The target was the 16S rRNA (guanine(966)-N(2))-methyltransferase RsmD from Bacteroidota.

Target sequence: MRIISGSLKGKRITAPSNLPVRPTTDFAKEALFNIINNQWYFDEIVVLDLFSGIGSISLEFASRGAKKVTSVDNYFGCVKFLEETSKKLELDNIINTQKNDAIKYVSKKAVKGYDIVFADPPYDLAEEDYKKLLDGVLENGWLEEEGNFILEHPDSIKFEDHPRFVQHKKYGNVHFSFFE

Starting minibinder: QLPLDISALSPDDQARLRARFEKFPKRMLYALANMGDMSEARFRGFVARVAKGTGIDEERLYQVFLKHREALRAAQ

Predicted complex (target, then binder):
């Protein structure tokens, strides 16, 4: 993966080949972060990265100066890799890793709200589980008052009829739906 | 200092609204700048969140933000 901007701009980070990694779309990541940059100062935001994987999104937020990033993933290998990588890059004061099931994690009441909650679940996630994820994030206090939930999803599922839906962006085969 | 006419609100409600802008400065200013382009649902959702967060009467806030929204649309 490649860091696009911030203190680590242009840095390439290679994950072990045995970890489950979806091909990175630098175009989609750049477009997403341009939208975020228009609406928040990075150094003022606290981020929750659900299904964080090897940390492509978490590391980008940290590189751009996010105040804190909590990275949740159920795969021990991904959690360990991101934790170790964060230490090597001196980002372990920003990035906090959690080994947990993301839907279960947000099914509980939040201790605090986040300015941005991002989720990139596996594309084979059942429609029922997308609903649980949305309900958890939007109803259990995980969003700060002016926060957004940003969900990456396949073309096969749509959210335009959801009462908290804000907008949908498509970059190639990558879809982001925004909720507030 | 706000790019929004809040003179219709009580002095206490004006202070509450200013405090909201201090708490979420870029988000609130972004909303003001783009309010003309918001869908009706997004606009009403924004007003409701600000009312809940400030304790200001939602209908009064709606009229304040609606005036601004309409001014932005007229300037297009």
């Amino acid at each position: 993966m490649r860091i696009i901007s911030g203190s680590l701009k242009g840095k390439r980070i290679t994950a072990p080949s045995n970890l489950p990694v979806r091909p990175t779309t630098d175009f989609a990541k750049e477009a997403l972060f341009n939208i975020i940059n228009n609406q928040w100062y990075f150094d003022e935001i606290v981020v929750l990265d659900l299904f964080s994987g090897i940390g492509s999104i978490s590391l980008e937020f940290a590189s751009r100066g996010a105040k804190k990033v909590t990275s949740v993933d159920n795969y021990f290998g991904c959690v360990k890799f991101l934790e170790e990588t964060s230490k090597k890059l001196e980002l372990d004061n920003i990035i906090n890793t959690q080994k947990n099931d993301a839907i279960k994690y947000v099914s509980k009441k939040a201790v605090k709200g986040y300015d941005i909650v991002f989720a990139d679940p596996p594309y084979d996630l059942a429609e029922e589980d997308y609903k649980k994820l949305l309900d958890g994030v939007l109803e259990n206090g995980w969003l700060e008052e002016e926060g957004n939930f940003i969900l990456e999803h396949p073309d096969s599922i749509k959210f335009e009829d959801h009462p908290r839906f804000v907008q949908h962006k498509k970059y190639g085969n990558v879809h982001f739906s925004f909720f507030e | 200092q706000l790019p929004l006419d809040i003179s219709a609100l009580s002095p206490d409600d004006q202070a509450r609204l200013r405090a909201r802008f201090e708490k979420f400065p870029k988000r609130m200013l972004y909303a003001l700048a783009n309010m003309g382009d918001m869908s009706e649902a997004r606009f009403r959702g924004f007003v409701a969140r600000v009312a809940k967060g400030t304790g200001i009467d939602e209908e009064r806030l709606y009229q304040v933000f609606l005036k601004h929204r309409e001014a932005l649309r007229a300037a297009q």

Every structure and binding outcome described here was computed, and none was measured.

## Step 1: Y30M and F46M

Binder Y30, in helix 2, lay against target N38 and Q39, while F46, in helix 3, grazed target E146. Computed against the starting parent, Y30M with F46M was strongly negative for binding. The variant could not be placed reliably on the target. One or both aromatic rings may have supported the interface or the fold.

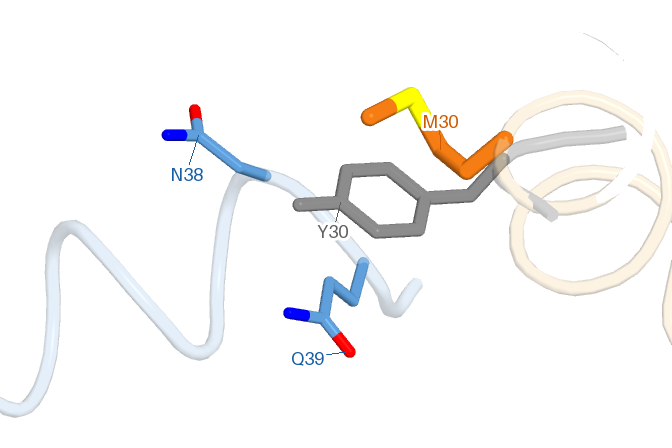
Y30M beside target N38 and Q39, with the old side chain gray, the new one orange and target residues blue. Dashes in these pictures mark polar contacts in a single prediction; only those that persist from model to model count as bonds in the text.

## Step 2: K26D and Y30N

In helix 2, K26 hydrogen-bonded to the backbone of target N37 and touched Q39, W40 and Y41; binder Y30 met target N38 and Q39. K26D with Y30N was predicted to weaken binding greatly. No dependable complex emerged, perhaps because an acid suited this acidic site poorly and both shorter side chains offered less packing.

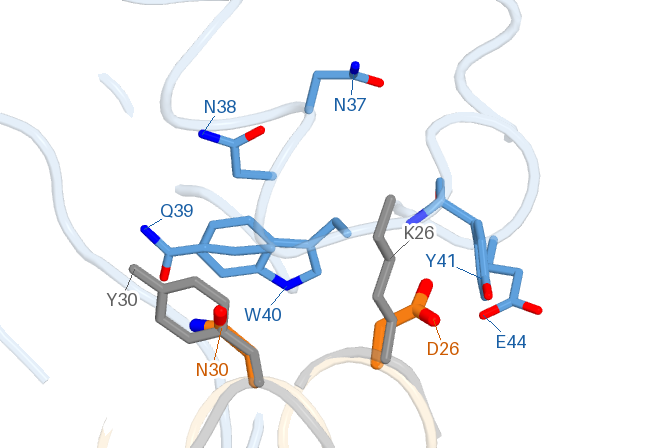
K26D and Y30N overlaid on the parent's pose, near target N37 to Y41.

## Step 3: K26E and R27A

K26 lay along target Q39 to Y41. Its neighbor R27 touched target W40, hydrogen-bonded to Q39 and the E146 backbone, and formed a salt bridge with E180. K26E with R27A rendered the modelled binder far less potent at binding. Its placement was uncertain, plausibly because two positive charges had gone and a negative one had arrived.

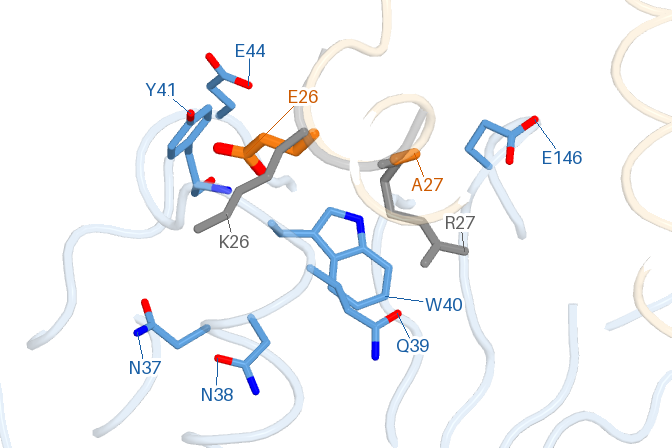
K26E and R27A overlaid on the parent's pose, near target Q39, W40, Y41 and E146.

## Step 4: A31K and R42H

A31, in helix 2, had no lasting target contact; R42, in helix 3, touched target V166 and paired with E180. Computed against the parent, A31K with R42H was positive for binding, and both were carried forward. K31 formed salt bridges with target E146 and E180, while H42 stayed against target V166 and hydrogen-bonded to E180. Together they probably placed positive charge better, within reach of two glutamates, although binder R49 lost its bridge to target E146.

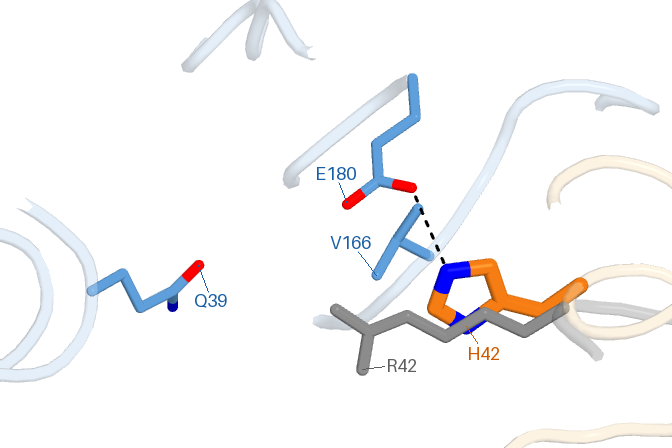
R42H with target Q39, V166 and E180.

## Step 5: R20Y and G45R

R20, in helix 1, formed salt bridges with target E145 and E146; G45, in helix 3, made no consistent contact. R20Y with G45R strengthened predicted binding, and this variant became the parent. Y20 touched and hydrogen-bonded to target E146. R45 lay against target R164 and hydrogen-bonded to the P163 and F165 backbones, while binder R49 regained its bridge to target E146. The wider interface may have outweighed the loss of R20's bridges.

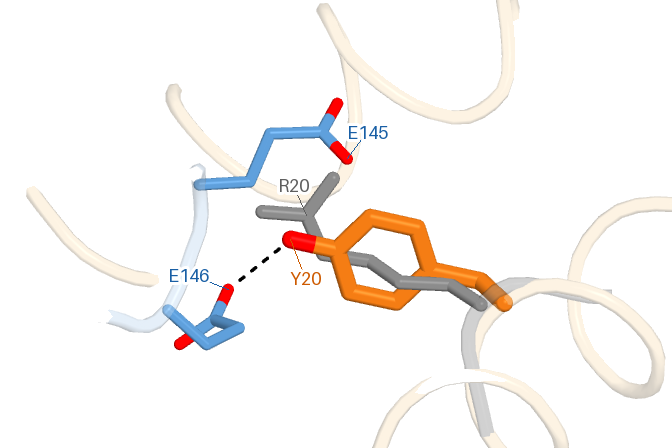
R20Y with target E145 and E146.

## Step 6: K26Q and F46Y

K26 contacted target N37 through Y41, whereas F46 only brushed target E146. K26Q with F46Y made the binder much less potent in the prediction. Q26 kept most of lysine's contacts and Y46 packed against target E146, but binder M28 and R49 lost their hold on that glutamate. The added hydroxyl may have displaced them, though the lost charge could also have mattered.

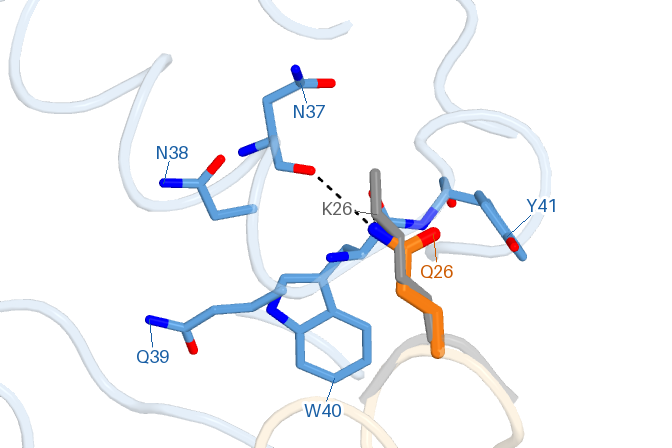
K26Q with target N37 to Y41.

## Step 7: P25R and K26A

P25, early in helix 2, touched target E44, and K26 spanned target N37 to Y41. Relative to the parent, P25R with K26A was computed as negative for binding. R25 met target Y41 instead, and A26 retained only target W40 and Y41. Alanine was probably too short to cover the stretch, and removing proline may have loosened the start of the helix.

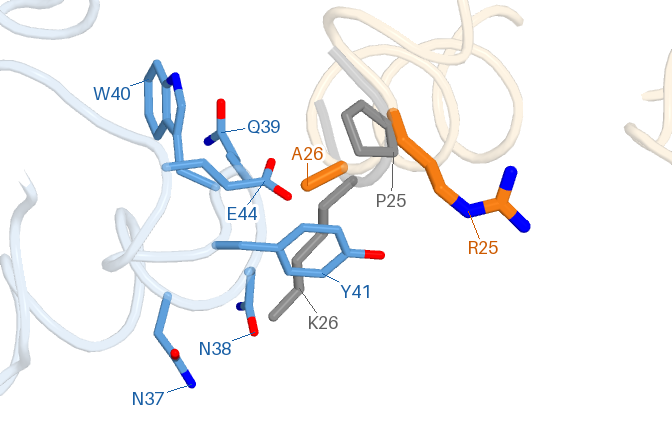
P25R and K26A with target N37 to Y41 and E44.

## Step 8: P25T and R49K

P25 rested on target E44. R49, in helix 3, bridged target E146 and E180 and hydrogen-bonded to the E145 backbone. P25T with R49K sharply weakened modelled binding. T25 made no stable contact, and K49 kept only the backbone bond. Lysine preserved the charge, but apparently could not engage several partners as arginine's broad guanidinium group had.

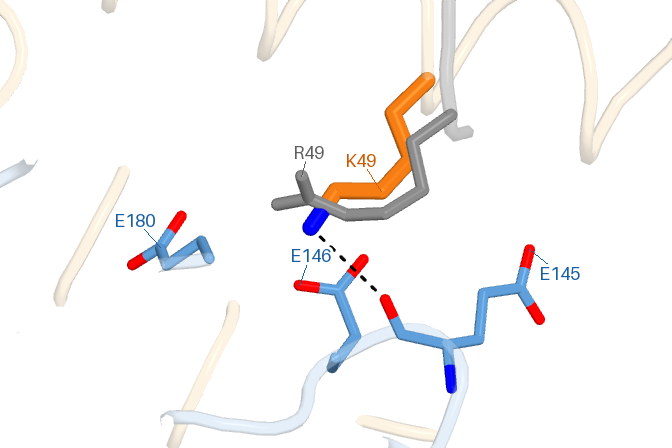
R49K with target E145, E146 and E180.

## Step 9: F24Y and K26Q

F24, in the loop before helix 2, touched target E145 and E146; K26 ran along target N37 to Y41. F24Y with K26Q left the binder's expected potency about the same, so the parent stayed. Y24 added a hydrogen bond to target E145, and Q26 bonded to target Y41 and the N38 backbone. Glutamine thus seemed tolerable, pointing toward F46Y as the problem in step 6, unless Y24 masked a cost here.

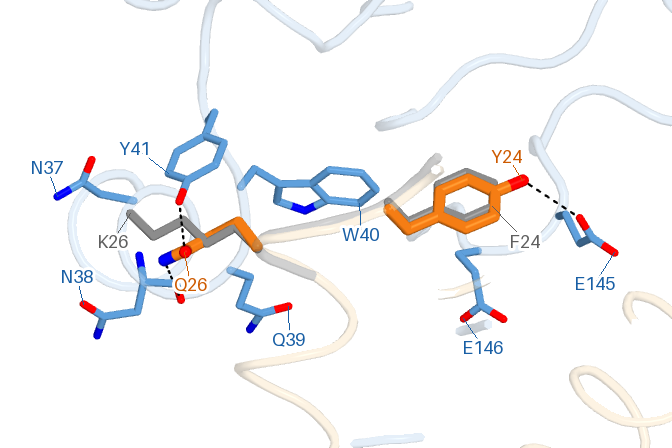
F24Y and K26Q with target N37 to Y41, E145 and E146.

## Step 10: R27V and H42F

R27 engaged target Q39, W40, E146, N148 and E180; H42 met target V166 and E180. R27V with H42F came out negative for computed binding against the parent. V27 kept only its backbone bond to target Q39 and contact with W40. F42 touched both of histidine's partners but could not hydrogen-bond. Losing two polar links to target E180 likely contributed.

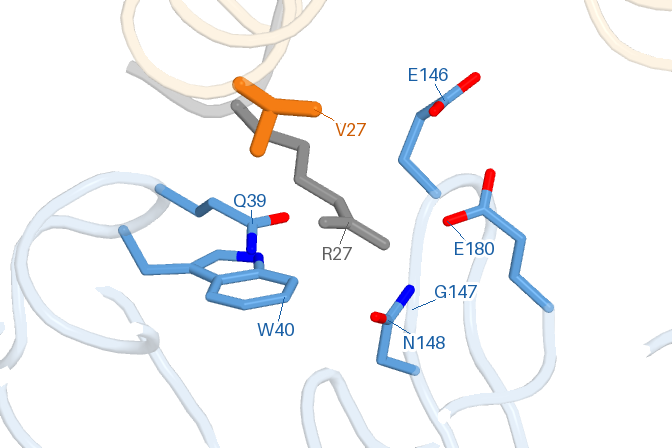
R27V with target Q39, W40, E146 and E180.

## Step 11: Y30T and F46H

Y30 covered target N38 and Q39, and F46 skimmed target E146. Y30T with F46H was predicted to weaken binding severely. T30 hydrogen-bonded to the target N38 backbone, H46 remained marginal, and R49 lost its bridge to target E146. One new hydrogen bond seemingly could not replace that bridge and the tyrosine's packing.

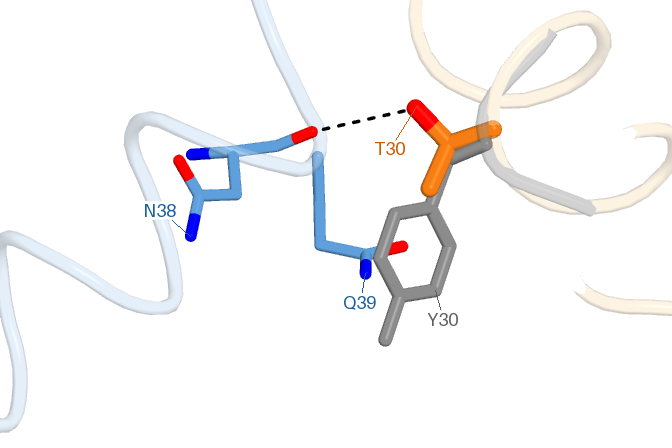
Y30T with target N38 and Q39.

## Step 12: M28N and H42I

M28, in helix 2, leaned on target E146; H42 touched target V166 and hydrogen-bonded to E180. M28N with H42I lowered the binder's predicted potency. N28 hardly reached target E146, and I42 met target R164 and V166 without the E180 bond. Binder F24 shifted toward target W40, E44 and D115, and binder K23 lost its bridge to target E145. A looser grip on the acidic loop may explain the decline.

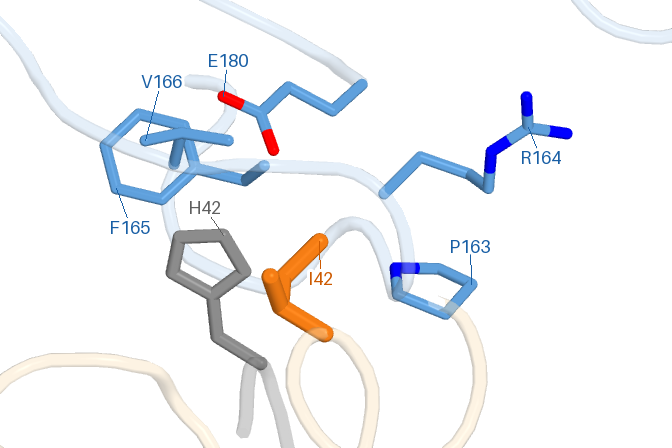
H42I with target R164, V166 and E180.

## Step 13: F24N and G53Q

F24 sat against target E145 and E146, while G53, in helix 3, scarcely reached target E145. Computed against the parent, F24N with G53Q was positive for binding, and both substitutions were kept. N24 touched target W40, and both Q53 and R49 now packed against target E145. The gain may have come from helix 3 taking over that glutamate while the binder's loop found another partner.

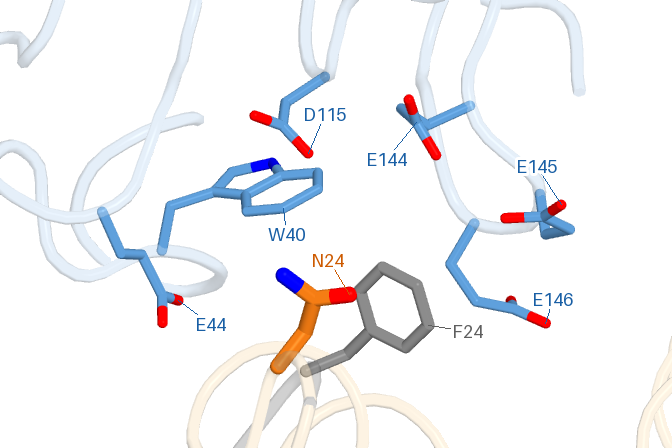
F24N with target W40, E145 and E146.

## Step 14: R27I and Y30F

R27 made polar links to target Q39, E146 and E180 and touched W40; Y30 rested on target Q39. R27I with Y30F weakened binding in the model. I27 kept contact with target Q39 and W40 but lost both glutamates, while F30 lay against target N38 and Q39. Since the ring still packed, losing arginine seemed the likelier cause, though neither substitution was tested alone.

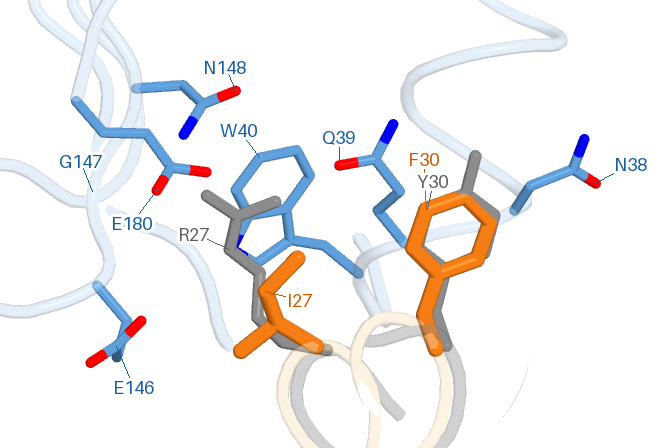
R27I and Y30F with target N38, Q39, W40, E146 and E180.

## Step 15: N24H and Q53K

N24 touched target W40, and Q53 touched target E145. N24H with Q53K rendered the modelled binder neither clearly more nor less potent, and the parent was retained. H24 additionally reached target E44 and hydrogen-bonded to D115, while K53 formed a salt bridge with target E145. R49 lost its packing against target E146, but the contacts did not readily explain why the additions brought no gain.

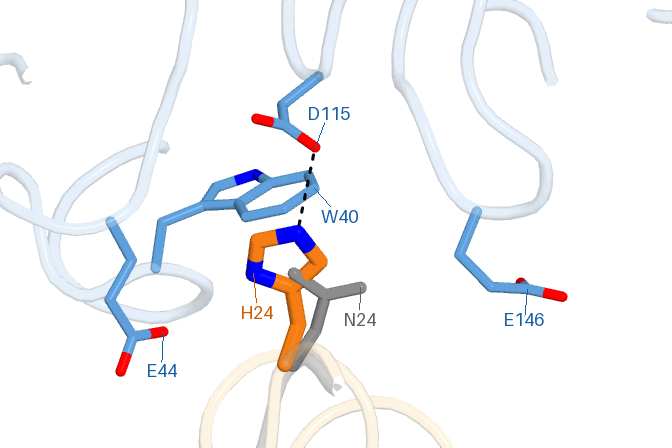
N24H with target W40, E44 and D115.

## Step 16: R27E and R49G

Both binder arginines contacted target E146 and paired with E180. R27 also held target Q39 and W40, and R49 held target E145. Against the parent, R27E with R49G was computed to be strongly negative for binding. No trustworthy bound arrangement was found. Lost salt bridges, charge repulsion and a helix-weakening glycine were all plausible causes.

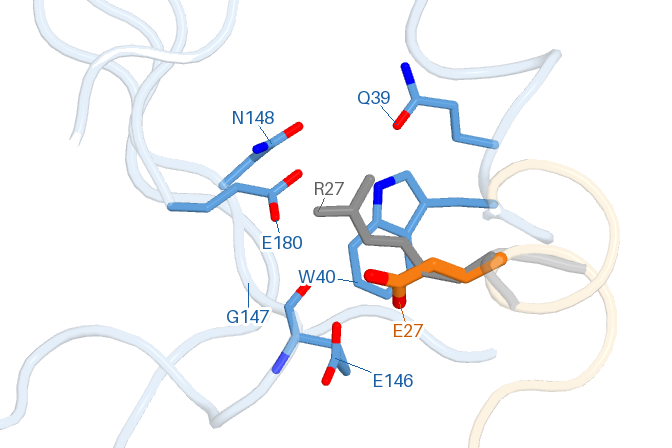
R27E overlaid on the parent's pose, near target Q39, W40, E146 and E180.

## What the predictions favored

The best design came from step 13 and carried R20Y, F24N, A31K, R42H, G45R and G53Q. It was predicted to bind far better than the start, with a confidently modelled interface.

Final design: QLPLDISALSPDDQARLRAYFEKNPKRMLYKLANMGDMSEAHFRRFVARVAKQTGIDEERLYQVFLKHREALRAAQ

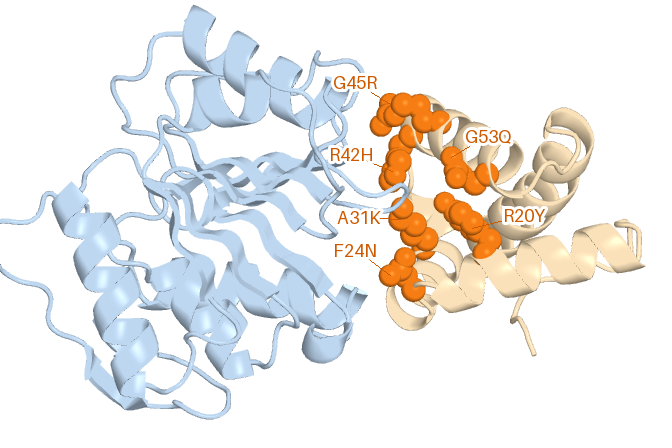
The final complex, with the target pale blue, the binder pale orange and side chains that differ from the start as orange spheres.

Because substitutions came in pairs, preferences at single positions remained inferences. The predictions chiefly favored long, positive side chains around target E146 and E180, supplied by binder R27, K31 and R49. Binder Y20, M28 and F46 packed around target E146, and binder Q53 covered target E145. Hydrogen-bonding side chains extended the site, with H42 reaching target E180 and R45 the backbone of target P163 and F165.

Along target N37 to Y41, the predictions favored a long polar side chain at binder position 26, lysine or possibly glutamine, and retaining tyrosine at 30. Binder position 24 accepted several side chains, and 53 appeared to take glutamine or lysine. The changes to avoid, each part of a pair predicted to bind worse, were acids at binder 26 or 27, hydrophobic replacements at 27 or 42, shorter side chains at 28 or 30, and replacement of P25, F46 or R49, even by lysine in the last case.